The target was an SRPBCC family protein from Streptomyces, and the binder was a 66-residue minibinder.

Target sequence: MIIHVSGPCGADTVWQRYTFLDAWASWAPHITRVHAPRRTLVTGLSGTVESVAHVKIPFLVHMVDNEQLTWTWQVRVGPIRVTLHHDVRPHAGGSRAGLTMQGPTLVLAAYAPLARRALRRLVRF

Starting binder sequence: QNRARLAELFREFIRLVIELAESGGGGNEDLARKLRSLSRKLAELIDDDDDDDEQQQQQQQQQQQQ

Co-folded model of the target and the binder:
Amino acid sequence: MIIHVSGPCGADTVWQRYTFLDAWASWAPHITRVHAPRRTLVTGLSGTVESVAHVKIPFLVHMVDNEQLTWTWQVRVGPIRVTLHHDVRPHAGGSRAGLTMQGPTLVLAAYAPLARRALRRLVRF
Amino acid sequence: QNRARLAELFREFIRLVIELAESGGGGNEDLARKLRSLSRKLAELIDDDDDDDEQQQQQQQQQQQQ
Repeated sequence: MIIHVSGPCGADTVWQRYTFLDAWASWAPHITRVHAPRRTLVTGLSGTVESVAHVKIPFLVHMVDNEQLTWTWQVRVGPIRVTLHHDVRPHAGGSRAGLTMQGPTLVLAAYAPLARRALRRLVRF
Repeated sequence: QNRARLAELFREFIRLVIELAESGGGGNEDLARKLRSLSRKLAELIDDDDDDDEQQQQQQQQQQQQ
């Protein structure tokens, strides 16, 4: 499943919102904070995302490419694994954020409204 | 209001995901129906919250243009 969203926020600022874990709660409405041994996004980083319902979701960052502005991570919900690939590029005076998700189709379809909302906030201001 | 509703819907989403995993992931029409219904409720909630954000930060013509 692939989602693209464009907005006026510049690509470098959007990338900082991805790479500074403490910024995730500012644009992702379902995330309250991130528990990890580092506060910046790096390849191999593992931790948990704490959601608005106090549900903690383990994750592992597979790769971060600061030159191409892409990153991939996997989250786990019980035995269910979802892999998420993010990309950012300059677009029309702002940026375009892409999200490619791999996992069970019903799970991805149910999550998509939240993911799209988060991406709209990410690229807005 | 919307924050509490989002928390309820997200908790139910996680619960249904775990049920899907426990059922072996296939052939459960009841779970599929519940997940589609939840997706619709999330979309409706997100649209309302989205409208509030737009009105708060800017509005149609005002920031448009002139």

Everything said here about structure or binding came from computation; none of it was measured at the bench.

We began in the binder's two helices, with V to T at position 17 and I to V at position 46. On helix 1, V17 lay against the target's V77, I80 and V107. On helix 2, I46 touched the target's L114 and R117. What this pair of edits did, basically, was boost predicted binding, and it became the baseline. T17 kept all of its old neighbors, while V46 held R117 and swapped L114 for P113. Nearby, the binder's I18 picked up V77, and D50 lost its salt bridge to R117. Those contacts don't clearly explain the gain, and the two edits can't be separated.

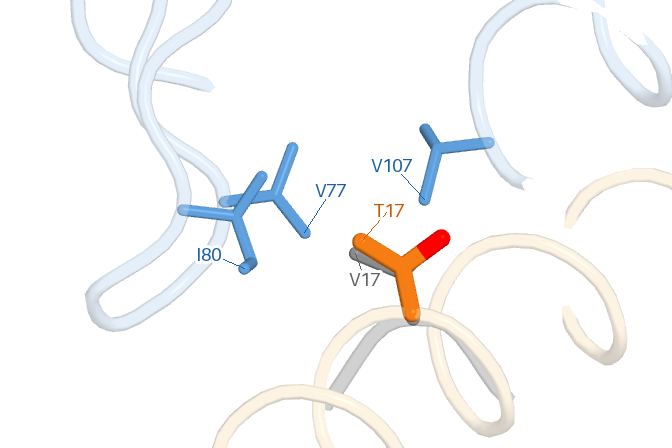
Close-up of V17T with the target's V77, I80 and V107; the old side chain is gray, the new one orange and the target's residues blue. Dashes in these pictures mark polar contacts in a single prediction; a bond that most other predictions lack is treated as absent in the text.

Next came L to M at position 6, A to L at position 21 and Q to I at position 62. L6, on helix 1, rested on the target's P29 and L114. A21, at the far end of that helix, sat against P79 and I80, and Q62 had no steady contact. In this variant, the predicted interaction with the target was weakened, and by a lot, so the baseline stayed. The model couldn't place the complex with confidence, leaving no new contacts to read. One possible reason is size: leucine is much bulkier than the alanine it replaced at 21. The other edits may have mattered just as much.

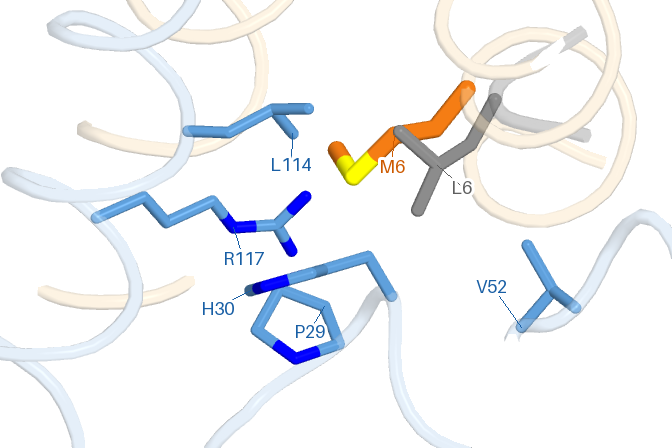
Close-up of L6M with the target's P29, H30, V52, L114 and R117.

Then F to N at position 10, T to N at position 17 and L to G at position 42. F10 was in the middle of a greasy patch on the target: H30, S51, I57 and L114. T17 still touched V77, I80 and V107, and L42, on helix 2, touched P113. A note on this variant: predicted binding went down, steeply. The baseline was kept, and again the model offered no trustworthy pose. The likely reason is lost greasy surface, since a large aromatic ring became a small polar side chain and a leucine became a glycine with no side chain at all. The share owed to each edit is unknown.

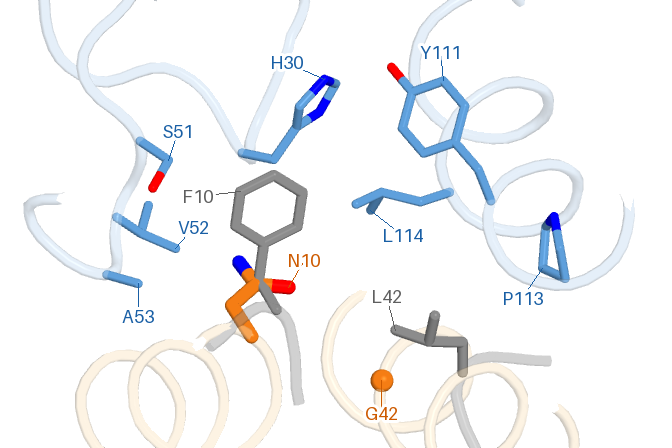
Close-up of F10N and L42G with the target's H30, S51, V52, A53, Y111, P113 and L114.

Let's talk about F to M at position 10, made together with Q to H at position 57. F10 had the same greasy neighbors as before, and Q57, far along helix 2, had no steady contact. The prediction was that this hurt binding to the target, so the baseline held. M10 still touched H30 and L114 and reached V52, but it lost S51 and I57. H57 did find F125, which evidently wasn't enough to compensate. Methionine is greasy too, but it has no aromatic ring, and that may be why it filled this spot less well.

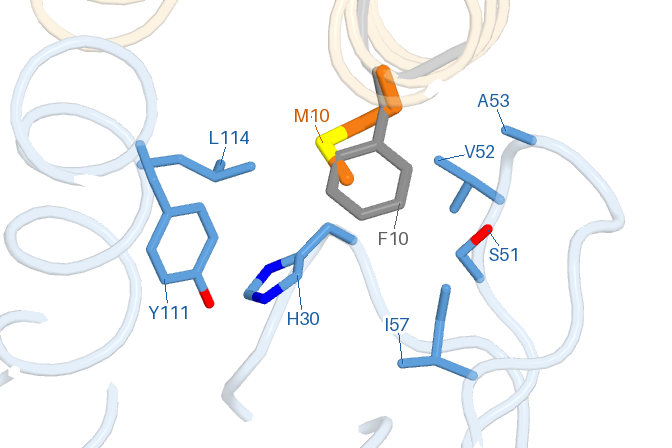
Close-up of F10M with the target's H30, S51, V52, A53, I57, Y111 and L114.

The following variant combined L to F at position 20 with D to E at position 50. L20, on helix 1, only grazed the target's V107, and D50 had no steady contact in the baseline. Relative to the running best, this variant was predicted to bind about the same, and it wasn't carried forward. That's interesting, because the contacts looked richer. F20 lay against P104, L106 and V107, and E50 formed salt bridges with R117 and R120. But D49 lost its own pairing with R117, so the acids may simply have traded places around the same positive charge.

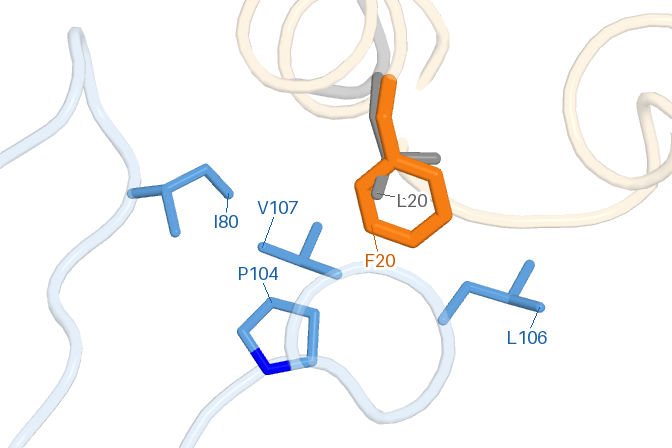
Close-up of L20F with the target's I80, P104, L106 and V107.

After that, L to W at position 6 and D to E at position 49. L6 touched P29 and L114, while D49, on helix 2, packed against R117 and made a salt bridge with it. In the event of these edits, affinity for the target was predicted to decrease sharply, and the baseline stood. W6 kept L114 but lost P29. E49 kept its salt bridge, and D50 gained one to the same arginine. With the charge pairing intact, the oversized tryptophan is the likelier culprit, though the longer acid at 49 can't be ruled out.

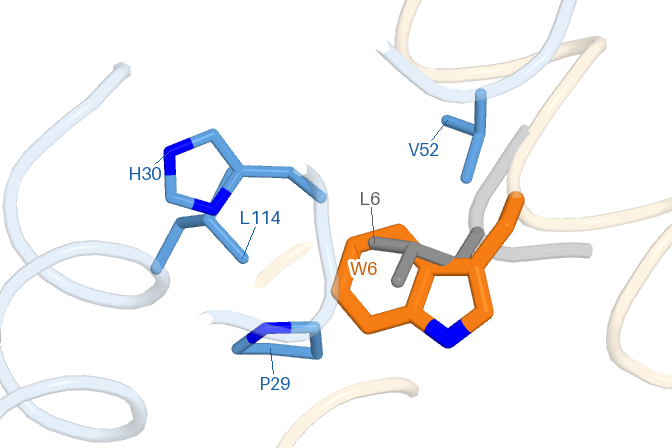
Close-up of L6W with the target's P29, H30, V52 and L114.

Now L to W at position 6 came back, this time with S to W at position 39 and V to I at position 46. L6 had its usual place on P29 and L114. S39, on helix 2, hydrogen-bonded through its side chain to the backbone of A109 and lay against A110. V46 touched P113 and R117. What these edits did, basically, was reduce predicted binding by a wide margin, so the baseline was unchanged. No reliable pose came out. Two tryptophans add a great deal of bulk, and crowding is a fair guess, but the contacts can't confirm it.

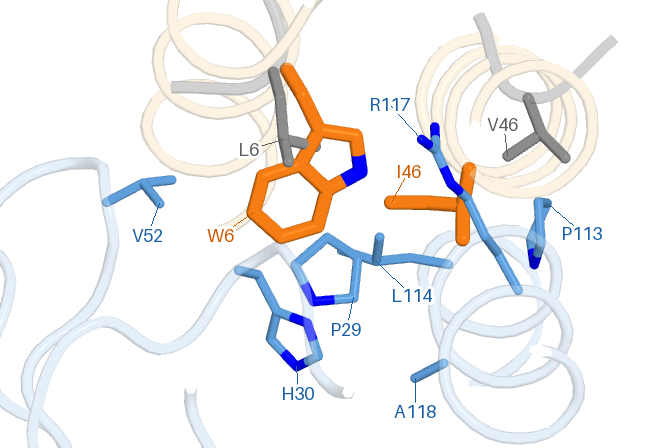
Close-up of L6W and V46I, laid onto the earlier design's pose, with the target's P29, H30, V52, P113, L114, R117 and A118.

The next set was E to R at position 22, A to N at position 32 and S to A at position 39. E22 had no steady contact with the target, A32 just brushed L106, and S39 made the hydrogen bond and packing contact I described a moment ago. In this variant, the predicted interaction with the target was preserved, and the baseline was retained. R22 still touched nothing, N32 settled against L106, and A39 kept A110 while giving up the hydrogen bond. Perhaps that bond was worth little, or perhaps N32 made up for it; the variant can't tell us which.

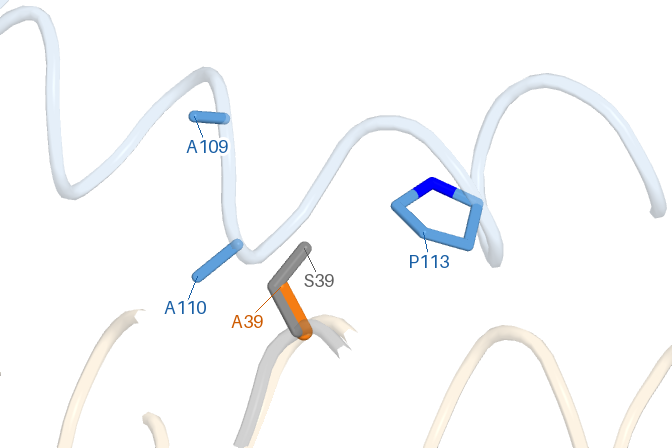
Close-up of S39A with the target's A109, A110 and P113.

Then we had L to D at position 6, R to H at position 11 and L to F at position 20. L6 sat on P29 and L114. R11, on helix 1, packed on A53 and hydrogen-bonded to its backbone, and L20 grazed V107. A note on this one: predicted binding went down, very clearly, and the baseline stayed put. The model had no dependable placement to show. The plainest suspect is D6, which put a negative charge where a greasy side chain had met proline and leucine. The edit at 11 may have contributed.

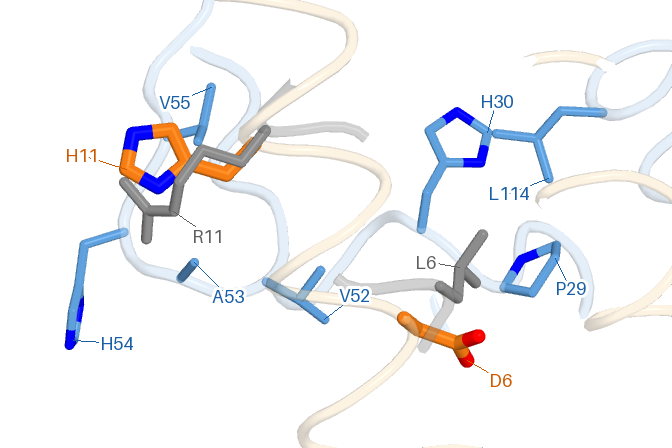
Close-up of L6D and R11H with the target's P29, H30, V52, A53, H54, V55 and L114.

Let's talk about F to I at position 10, paired with V to A at position 46. F10 still had H30, S51, I57 and L114 around it, and V46 had P113 and R117. The model expected this to hurt binding to the target, so the baseline remained. I10 held on to H30 and L114 and touched A53, but S51 and I57 were gone, just as they were with methionine. A46 lost P113. Both new side chains were smaller, which probably left the surface less well covered, even though L6 and A7 picked up new contacts nearby.

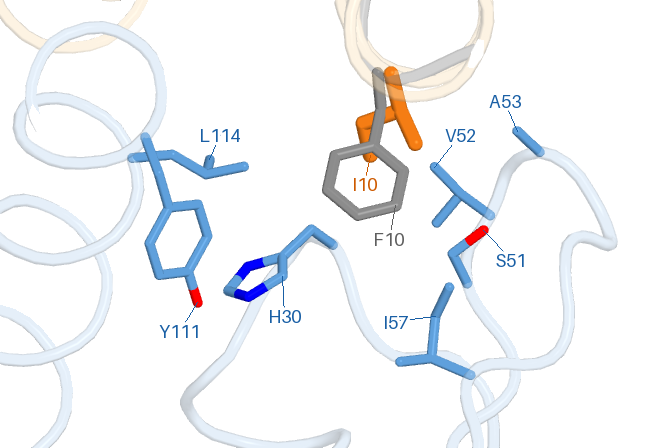
Close-up of F10I with the target's H30, S51, V52, A53, I57, Y111 and L114.

Another pair followed: L to D at position 6 and F to Y at position 13. L6 was on P29 and L114, and F13, on helix 1, lay against V107, A110 and Y111. Relative to the running best, this variant was predicted to bind far worse, and it was dropped. Once more there was no pose worth interpreting. The charge at position 6 is again a sensible suspect. Tyrosine also brought a polar hydroxyl to a mostly greasy site, but its own effect was never isolated.

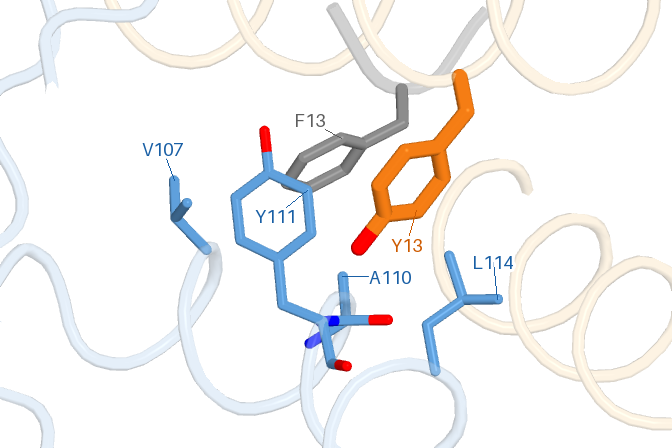
Close-up of F13Y with the target's V107, A110, Y111 and L114.

Helix 2 was next, with L to M at position 35 and L to F at position 42. L35 touched L106, and L42 touched P113. In the event of these edits, affinity for the target was predicted to stay put, so the baseline wasn't replaced. M35 moved its contact to V107, while F42 kept P113 and added L114. All of these side chains are greasy, which may be why the swaps were tolerated.

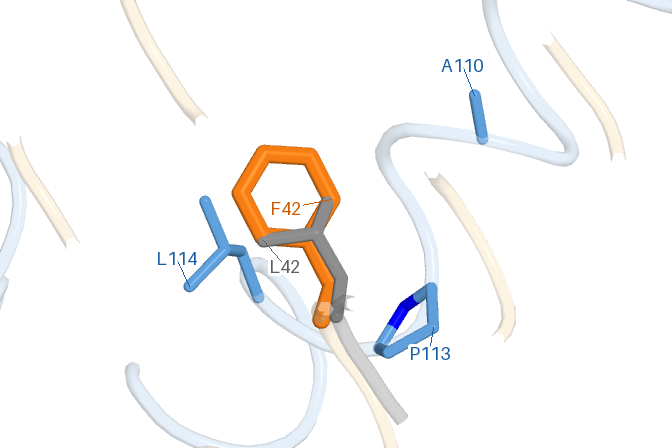
Close-up of L42F with the target's A110, P113 and L114.

Position 13 then returned with F to L, alongside E to P at position 29 and D to K at position 47. F13 had V107, A110 and Y111, while E29 and D47 had no steady contact with the target. What these edits did, basically, was boost predicted binding, and this variant became the new baseline. L13 actually touched less, keeping only Y111. Elsewhere, L20 reached P104, and E54 formed a salt bridge with R120. The contacts don't say which edit helped, but leucine at least kept position 13 greasy.

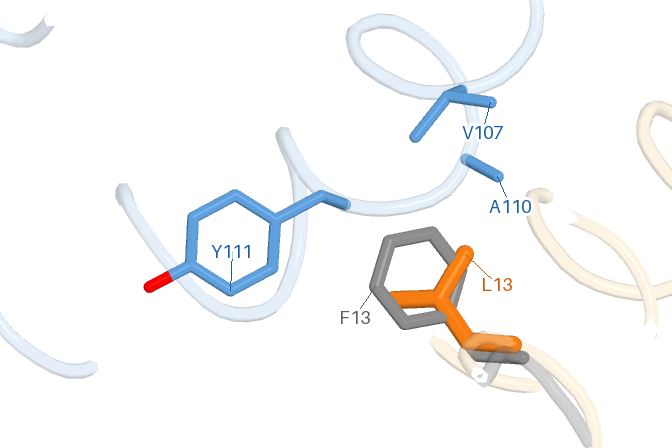
Close-up of F13L with the target's V107, A110 and Y111.

From that new baseline came L to I at position 13, I to G at position 14 and L to E at position 35. L13 touched Y111, I14 touched V77 from helix 1, and L35 touched L106. In this variant, the predicted interaction with the target was weakened, severely, and the baseline was kept. There was no confident pose to inspect. Glycine removed a greasy side chain and glutamate put a charge beside a leucine, so either could plausibly have done the damage.

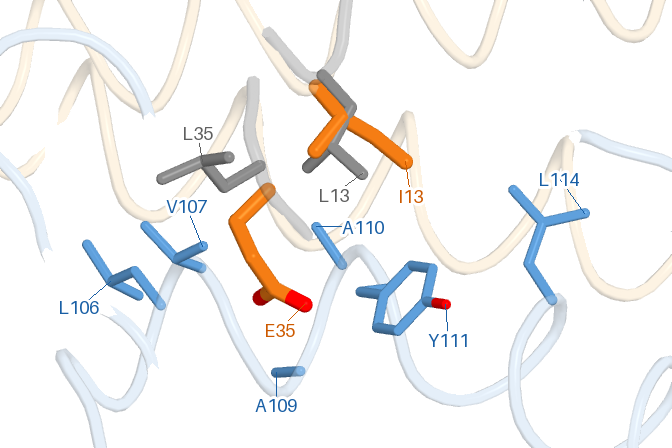
Close-up of L35E and L13I with the target's L106, V107, A109, A110, Y111 and L114.

The next variant had I to L at position 18, A to N at position 32 and L to M at position 42. I18 touched V77, A32 brushed L106, and L42 sat on P113. A note on this set: predicted binding went up, and the baseline moved to this design. L18 kept V77, N32 settled on L106, and M42 held P113 and added L114. Nearby, L35 gained V107 and L38 gained A110. Somewhat fuller greasy coverage along helix 2 may be the reason, though F42 had found the same neighbors without a predicted gain.

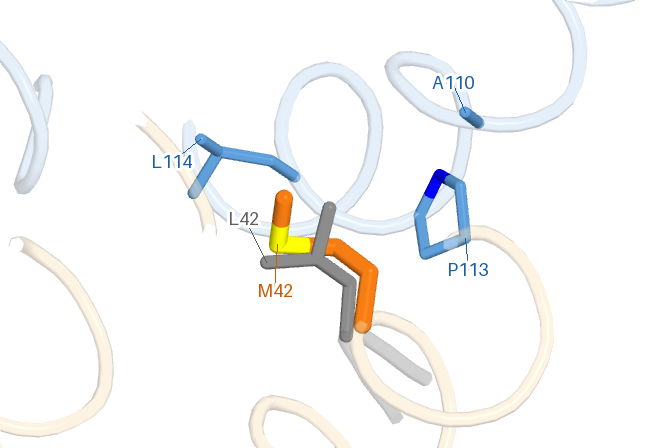
Close-up of L42M with the target's A110, P113 and L114.

Let's talk about Q to S at position 1 and D to L at position 49. Q1, in the loop before helix 1, had no steady contact, and D49 packed on R117 and paired with its charge. This was predicted to help binding to the target, and the variant was carried forward as the baseline. S1 still touched nothing. L49 gave up the salt bridge but stayed packed on R117, with its backbone hydrogen-bonded to that residue. Greasy packing may have outweighed the lost charge pair, though Q1S wasn't tested separately.

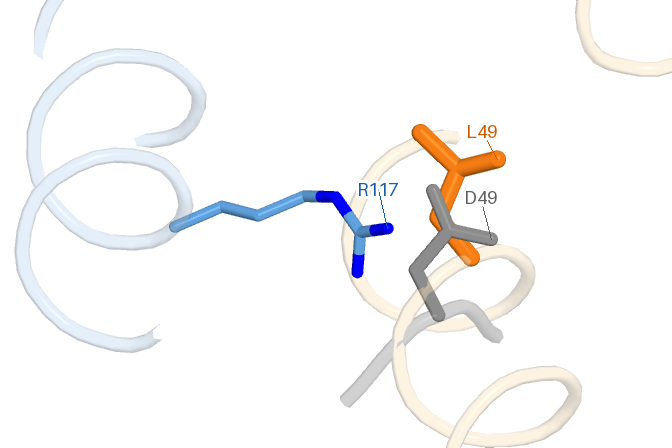
Close-up of D49L with the target's R117.

That last variant was the overall best, predicted to bind far better than the starting design.

Final binder sequence: SNRARLAELFRELIRLTLELAESGGGGNPDLNRKLRSLSRKMAELVKDLDDDDEQQQQQQQQQQQQ

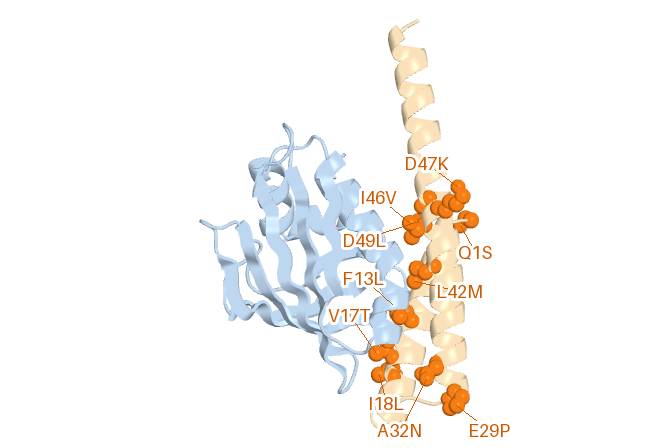
The whole final complex, with the target in pale blue, the binder in pale orange and the side chains that differ from the start as orange spheres.

So what did this target want from a binder, as far as the predictions go? On helix 1, they favored a greasy face. Position 10 wanted phenylalanine, set among H30, S51, I57, Y111 and L114; methionine, isoleucine and asparagine all came with losses. Position 6 wanted leucine, on P29, V52 and L114. Methionine, tryptophan and aspartate there all appeared in variants that fell far behind, though never alone. Position 13 accepted leucine, position 14 was best left as isoleucine, and position 17 did well with threonine. At position 21, the small alanine is the safer choice.

On helix 2, the predictions favored greasy side chains at 35, 42 and 46, facing L106, V107, P113 and L114. Methionine was in the best design at 42, and valine at 46. Position 39 needed only something small, since serine and alanine looked interchangeable. Further along, the target's arginines favored acids at 50 and 53, pairing with R117, R120 and R121, while leucine could take over at 49.

What to avoid, then, is charge or extra bulk at position 6, shrinking or polar swaps at position 10, and glycine or charge on the greasy faces. Most of these edits were made in company, so treat them as strong hints rather than settled rules.